The target is a protein adenylyltransferase.

Target sequence: MTDTHTPSGTESTDTRSSELDRDNIDMIKSVVNPILKEHGVKRAGLFGSFVRDEAGEGSDVDLLVELDDDVSLLDIAHIKGELEEALGLKVDLVEYSAIDPRLRERILAEEVVIL

Starting binder sequence: PPSQKEMRDEYLRRFRESDADDALAAAKTLYSDMKKVFGEDANIDELYVYRQFSRVMLLKKYQ

This is the structural model for those sequences.
Amino acid sequence: MTDTHTPSGTESTDTRSSELDRDNIDMIKSVVNPILKEHGVKRAGLFGSFVRDEAGEGSDVDLLVELDDDVSLLDIAHIKGELEEALGLKVDLVEYSAIDPRLRERILAEEVVIL
Amino acid sequence: PPSQKEMRDEYLRRFRESDADDALAAAKTLYSDMKKVFGEDANIDELYVYRQFSRVMLLKKYQ
Repeated sequence: MTDTHTPSGTESTDTRSSELDRDNIDMIKSVVNPILKEHGVKRAGLFGSFVRDEAGEGSDVDLLVELDDDVSLLDIAHIKGELEEALGLKVDLVEYSAIDPRLRERILAEEVVIL
Repeated sequence: PPSQKEMRDEYLRRFRESDADDALAAAKTLYSDMKKVFGEDANIDELYVYRQFSRVMLLKKYQ
């Protein structure tokens, strides 16, 4: 008698956590995208606790954005402030070009593209 | 006059020694301090410095 195992589906840690994560991502996307588009942003993604289903009360929103080469620091401050005001949460803006090479594969693997 | 490398190295050193948790705020605050240290005529690329701070903060977060 061989001990054949039935292939189990993907080992999901928590289906409810995945559903909450998706709902949070959809809510964040609906608030964030109009603001980003108004500022001419054409590429953005979520990463960090919200996409890893680890967000708790008051978690920061980690947001990757692609900004033009001629963006000013004042422009970045305005975008961050508008996003924080609209979400009611702290927003950690990170440019794709600013990702440290040691983290790039890890961060992009978990990224959920929203724009 | 100080080199771009000297200024950038001092910026990053001060940032790493600070308990800053906001790269944008830290870049603005340290920009003023660095002008006092290196002179008003120092050509400091504030956006480059902010981007370096963002990189350092991500590394700390993912440790």

Every gain, loss and unchanged result described here is a computational estimate, as is every structure.

## Mutant 1: position 27

With Ala27→Gly in the binder's second helix, computed binding goes down. Alanine only grazes target Leu73, and the mutant cannot be placed reliably on the target. With so little contact to lose, the likelier cost is glycine's tendency to loosen a helix.

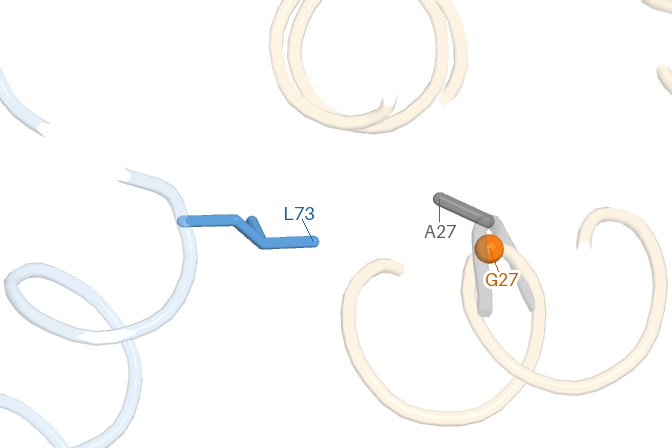
Ala27→Gly beside target Leu73, with the old side chain in gray, the new one in orange and target residues in blue. Here and below, any dashes link polar atoms that lie close in one sampled model; a bond that most other predictions lack is treated as absent in the text.

## Mutant 2: positions 24 and 50

Leu24→Tyr/Tyr50→Gln sends computed binding down sharply. In the parent, Leu24 rests against target Leu73 and Ala77, while Tyr50 covers target Leu73 and Ile76 and hydrogen-bonds to the backbone of target Leu93. The mutant yields no dependable complex. Disturbing this nonpolar patch probably explains the drop, but the two replacements cannot be judged separately.

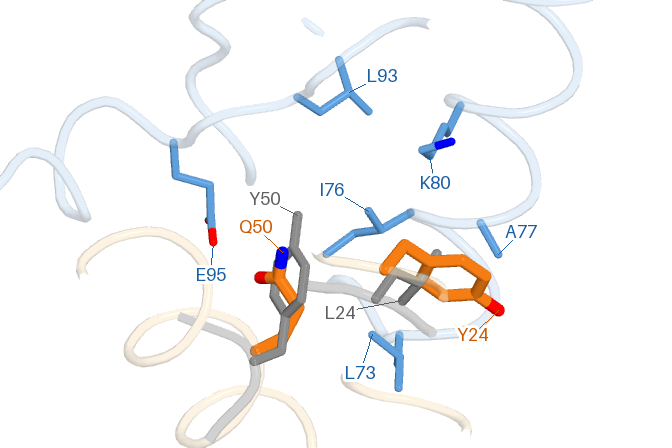
Leu24→Tyr/Tyr50→Gln with target Leu73, Ile76, Ala77 and Leu93.

## Mutant 3: position 54

Ser54→Asp, in the binder's third helix, lowers computed binding. Serine lightly contacts target Ala98, and the model gives no trustworthy arrangement for aspartate. A carboxylate may be poorly tolerated so near the target's nonpolar Val94 and acidic Glu95.

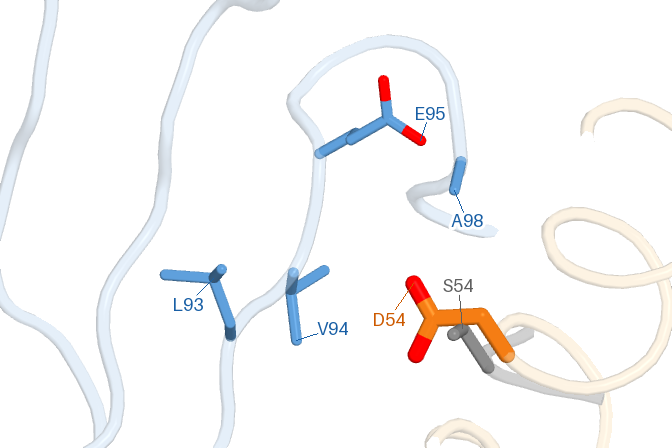
Ser54→Asp near target Leu93, Val94, Glu95 and Ala98.

## Mutant 4: positions 46 and 61

For Glu46→Tyr/Lys61→Arg, computed binding goes down. The parent's Glu46 lies against target Leu73, and its Lys61 forms salt bridges with target Asp62 and Asp92. Arginine keeps the charge, so altered size or shape at either position could be responsible, but the mutant's placement is too uncertain to tell.

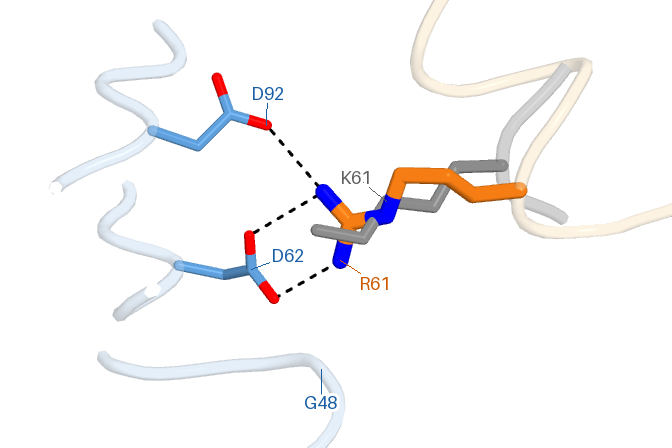
Lys61→Arg with target Gly48, Asp62 and Asp92.

## Mutant 5: position 46

Glu46→Val leaves computed binding about the same and is not kept. Valine leans on target Leu73 as glutamate does, suggesting that this contact needs no charge. Elsewhere, the salt bridge from binder Asp22 to target Lys80 disappears without an evident net cost.

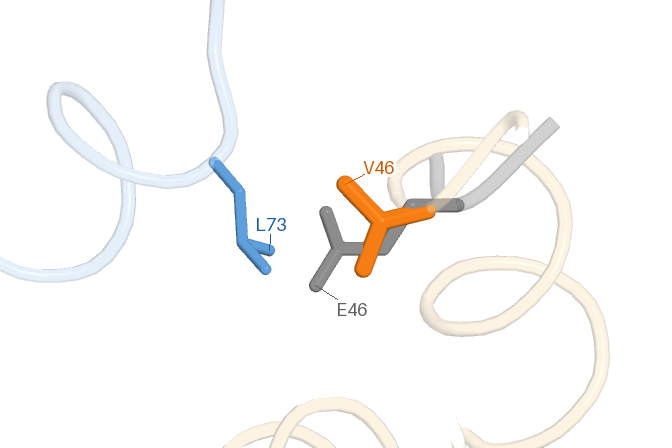
Glu46→Val next to target Leu73.

## Mutant 6: position 24

With Leu24→Asp, computed binding falls steeply. Leucine's contact with target Leu73 and Ala77 is hydrophobic, and no credible bound arrangement emerges with aspartate. A charge here would presumably have to shed water against a surface that offers little in return. This single replacement shows that position 24 is sensitive by itself.

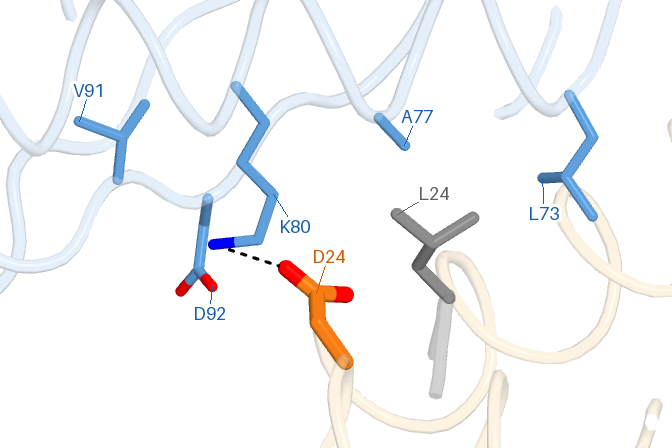
Leu24→Asp with target Leu73, Ala77 and Lys80.

## Mutant 7: position 24

After Leu24→Val, computed binding is essentially unchanged. Valine retains the contacts with target Leu73 and Ala77 and adds target Lys80, while binder Asp22 comes near the similarly charged target Glu84. Set beside the aspartate result, this suggests that nonpolar character matters more than leucine's exact shape. The starting design remains the parent.

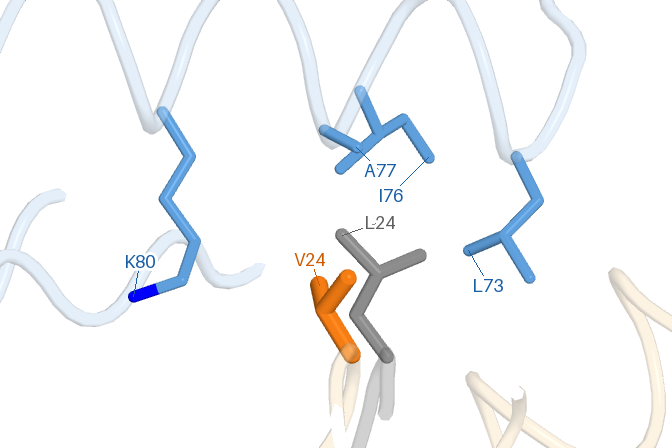
Leu24→Val among target Leu73, Ile76, Ala77 and Lys80.

## Mutant 8: position 31

Tyr31→Ile raises computed binding, and this mutant becomes the parent. Tyrosine, on the second helix, has no persistent contact with the target, whereas isoleucine just reaches target Leu73. So faint a contact hardly explains the gain; a better fit between the binder's own helices is one possibility.

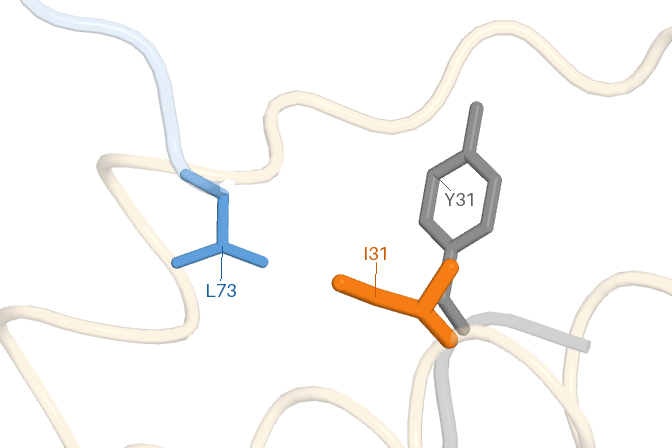
Tyr31→Ile beside target Leu73.

## Mutant 9: position 46

Glu46→Met takes computed binding down from the new parent's level. Both side chains only skim target Leu73, so the more hydrophobic methionine gains no real packing. Binder Tyr62 picks up a hydrogen bond to target Arg52, and the contacts leave the decline unexplained.

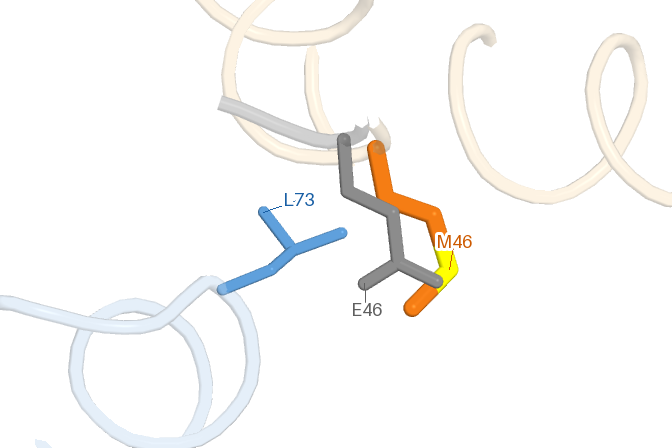
Glu46→Met near target Leu73.

## Mutant 10: position 58

With Leu58→Arg, computed binding holds roughly steady, and the parent is retained. Leucine sits among target Phe47, Ile99, Leu103 and Ile107. Arginine keeps all but Ile99 and adds salt bridges to target Asp62 and Asp92. Binder Tyr62 meanwhile leaves target Phe47 and hydrogen-bonds to target Arg52. The polar gains appear to offset the lost nonpolar packing.

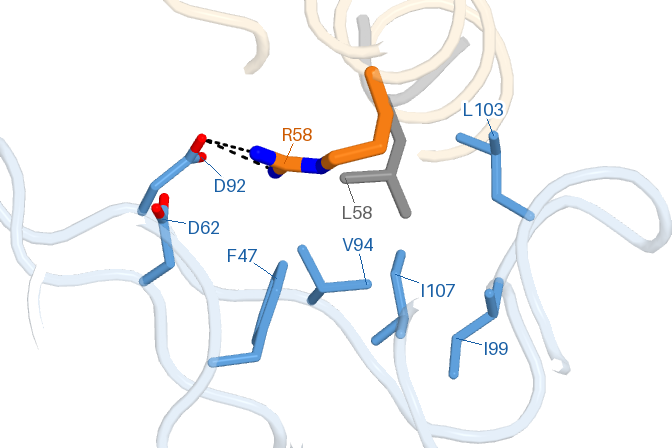
Leu58→Arg with target Phe47, Asp62, Asp92, Ile99, Leu103 and Ile107.

## Mutant 11: position 55

Arg55→Tyr makes no appreciable difference to computed binding and is not carried forward. Arginine lies against target Asp100 and forms a salt bridge with it; tyrosine preserves only the packing. Binder Leu58 also loses contact with target Leu103. The salt bridge seems to contribute little, as is common for charge pairs open to water.

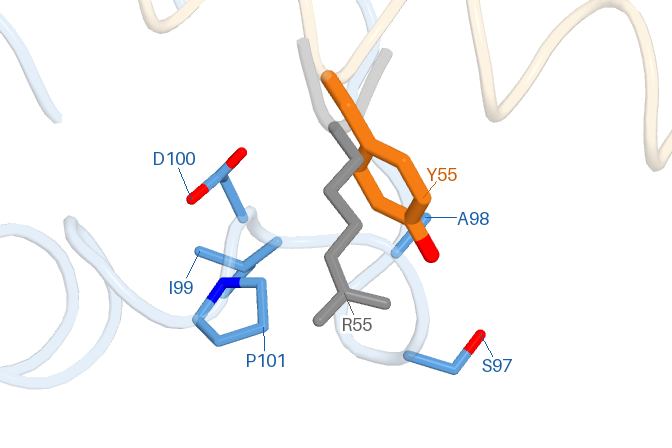
Arg55→Tyr by target Ala98, Asp100 and Pro101.

## Mutant 12: positions 46 and 51

Under Glu46→Val/Arg51→His, computed binding drops. Valine sits more firmly on target Leu73, while histidine exchanges arginine's salt bridge with target Glu95 for a hydrogen bond and contact with target Glu95 and Ala98. Binder Lys61 gains a salt bridge to target Asp60, but binder Leu47 and Leu58 come away from target Val71 and Leu103, respectively. Because Glu46→Val alone is neutral in the earlier parent, losing the charge pair at position 51 is the likelier cause.

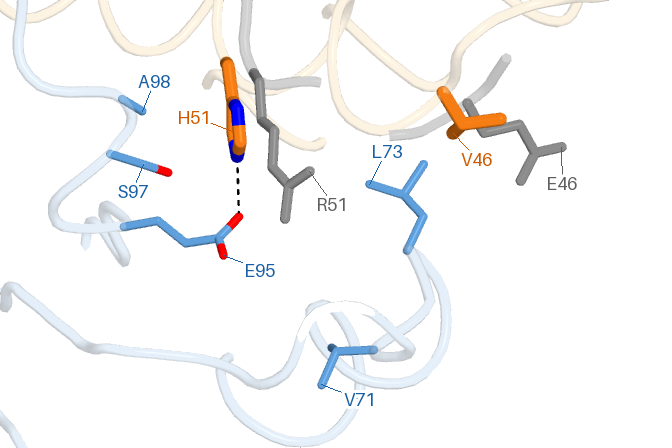
Glu46→Val/Arg51→His with target Leu73, Glu95 and Ala98.

## Mutant 13: position 62

Tyr62→Glu leaves computed binding near the parent's level, so tyrosine stays. Its ring contacts target Phe47, Leu103, Arg106, Ile107 and Glu110, and it hydrogen-bonds to the last of these. Glutamate retains the Leu103 contact and a backbone hydrogen bond to Arg106, and forms salt bridges with target Arg52 and Arg106. This site apparently accepts either aromatic packing or charge pairing.

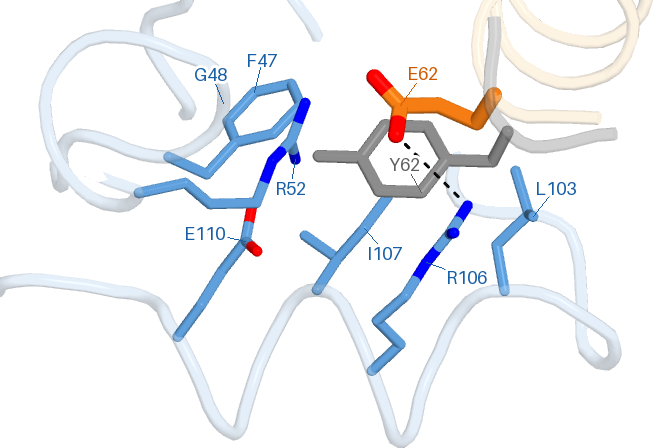
Tyr62→Glu among target Phe47, Arg52, Leu103, Arg106, Ile107 and Glu110.

## Mutant 14: position 50

Tyr50→Ile drives computed binding far down. Isoleucine still meets target Leu73 and Ile76 but cannot hydrogen-bond to the backbone of target Leu93. Elsewhere, binder Leu47 gains contact with target Asp69, and binder Leu58 loses target Leu103. Hydrophobicity alone seems insufficient here: tyrosine probably matters because its ring covers the patch while holding a hydroxyl against the target strand.

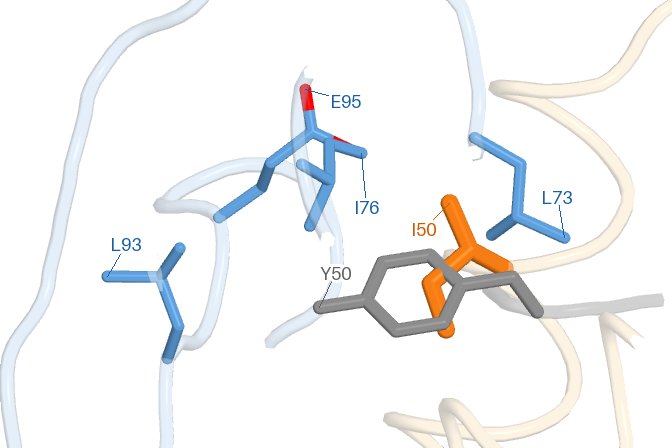
Tyr50→Ile with target Leu73, Ile76, Leu93 and Glu95.

## Mutant 15: positions 59 and 61

With Leu59→Tyr/Lys61→Tyr, computed binding goes down. Leu59 spans target Asp100, Arg102 and Leu103, whereas Tyr59 meets only Arg102. Tyr61 hydrogen-bonds to target Arg52 in place of lysine's salt bridges to target Asp62 and Asp92. Among other shifts, binder Arg55 loses its salt bridge to target Asp100. Thinner packing and lost charge pairing could each contribute, and neither replacement is tested alone.

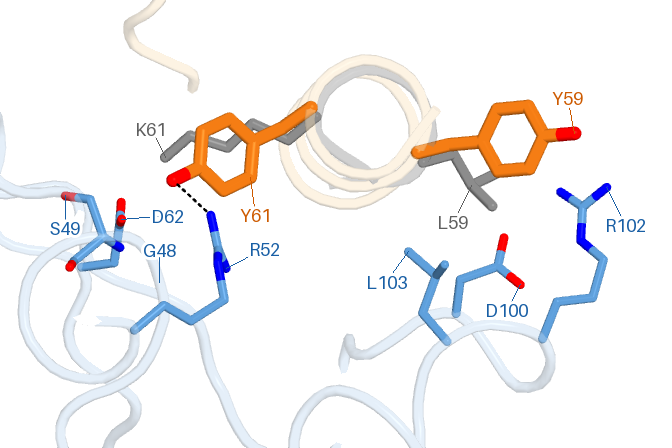
Leu59→Tyr/Lys61→Tyr near target Arg52, Asp62, Asp100, Arg102 and Leu103.

## Mutant 16: positions 28 and 47

Lys28→Glu/Leu47→Phe reduces computed binding. Position 28 stays marginal, brushing target Ala77 as lysine and also target Leu73 as glutamate. Phenylalanine keeps leucine's contact with target Val71 and adds target Ile76. These contacts do not account for the loss, which could stem from the charge reversal, the bulkier ring or both.

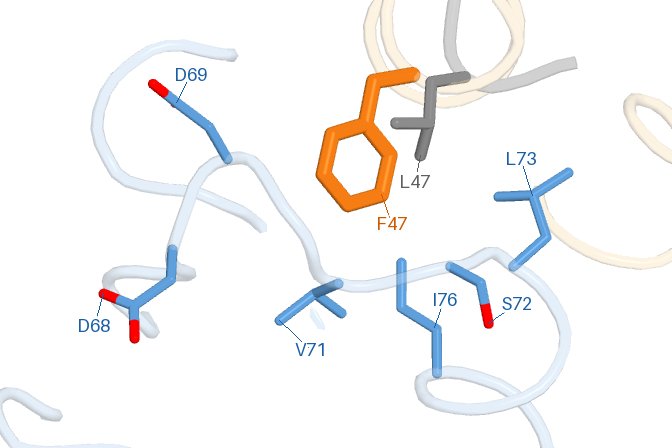
Leu47→Phe with target Asp69, Val71 and Ile76.

## Mutant 17: positions 8 and 55

With Arg8→Ile/Arg55→Ser, computed binding goes up, and both replacements pass into the parent. Position 8, on the first helix, has no lasting target contact before or after. Ser55 gives up arginine's packing and salt bridge with target Asp100, only grazing that residue and target Ala98. Binder Leu47 and Leu58 also loosen from target Val71 and Leu103, respectively. The contacts offer no reason for the gain, which might reflect less crowding at the target loop or a change within the binder; neither replacement can be credited alone.

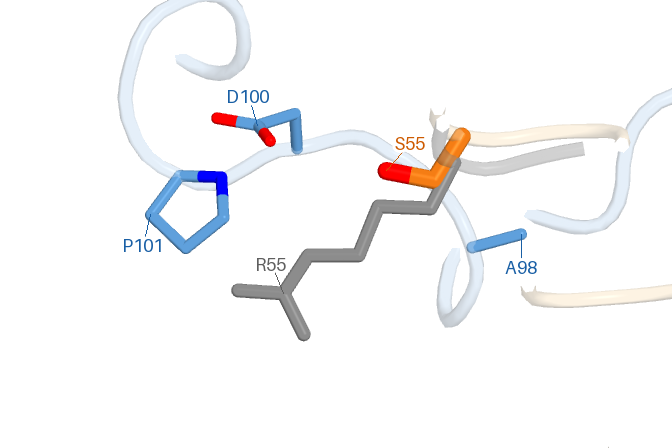
Arg55→Ser beside target Ala98, Asp100 and Pro101.

## Mutant 18: position 47

Leu47→Arg lifts computed binding and is carried forward. In this parent, leucine makes only glancing contact with target Val71, Leu73 and Ile76. Arginine lies along target Leu67, hydrogen-bonds to the backbone of target Asp68 and Val71, and forms a salt bridge with target Glu95. Binder Tyr62 also gains a hydrogen bond to target Arg52. A long side chain with a positive, hydrogen-donating tip plausibly suits these loop carbonyls and the nearby acid better than leucine does.

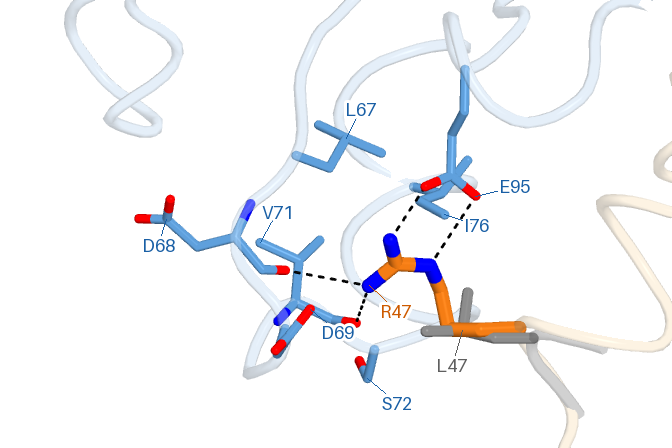
Leu47→Arg with target Leu67, Asp68, Val71 and Glu95.

## Mutant 19: positions 54 and 55

Ser54→Phe/Ser55→His brings a large fall in computed binding. Phenylalanine presses on target Leu93 and Val94, which serine scarcely reaches. Histidine lacks the hydrogen bond that Ser55 makes in this parent to the backbone of target Ala98. Binder Arg47 gains contact with target Ile76, but binder Arg51 and Leu58 lose their packing against target Glu95 and Ile99, respectively. The added bulk may wedge the third helix away from its neighboring contacts, though each replacement's share is unknown.

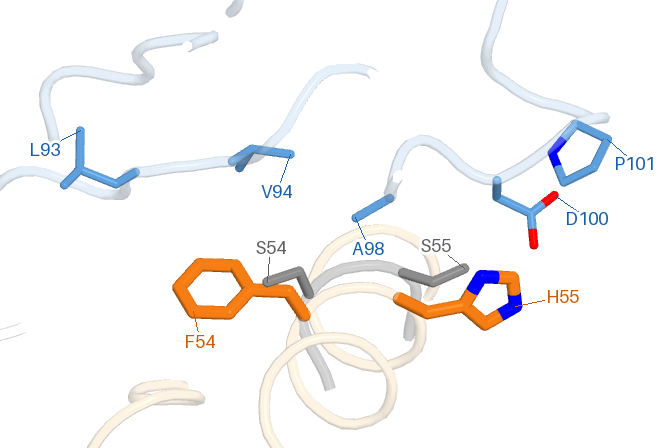
Ser54→Phe/Ser55→His with target Leu93, Val94, Ala98 and Asp100.

## The resulting design

Mutant 18 is the best overall, with computed binding far above that of the starting design. It carries Arg8→Ile/Tyr31→Ile/Leu47→Arg/Arg55→Ser, and its interface is predicted with confidence.

Final binder sequence: PPSQKEMIDEYLRRFRESDADDALAAAKTLISDMKKVFGEDANIDERYVYRQFSSVMLLKKYQ

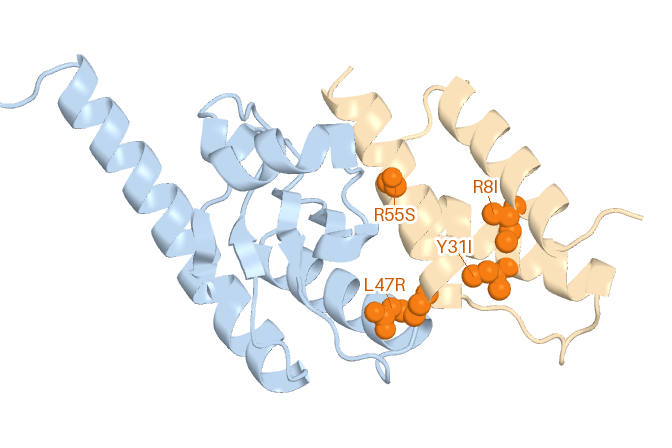
The whole final complex, with the target in pale blue, the binder in pale orange and the side chains that differ from the start as orange spheres.

## What the target wants

The predictions favor a binder that covers target Leu73, Ile76 and Ala77 with an aliphatic residue at position 24 and a tyrosine at 50 that also reaches the backbone of target Leu93. They favor positive side chains facing the target's acidic strand residues: binder Arg47 and Arg51 at target Glu95, and binder Lys61 at target Asp62 and Asp92. Arg47 has the clearest support and also engages the target's loop backbone.

Binder Leu58, Leu59 and Tyr62 cover the patch around target Phe47, Leu103 and Ile107, although arginine at 58 or glutamate at 62, each finding charged partners, is predicted to do about as well. The best model has isoleucine at 31 and small serines at 54 and 55.

The predictions argue against aspartate at binder positions 24 or 54, glycine at 27, methionine at 46, isoleucine at 50, and bulky rings at 54 and 55 together.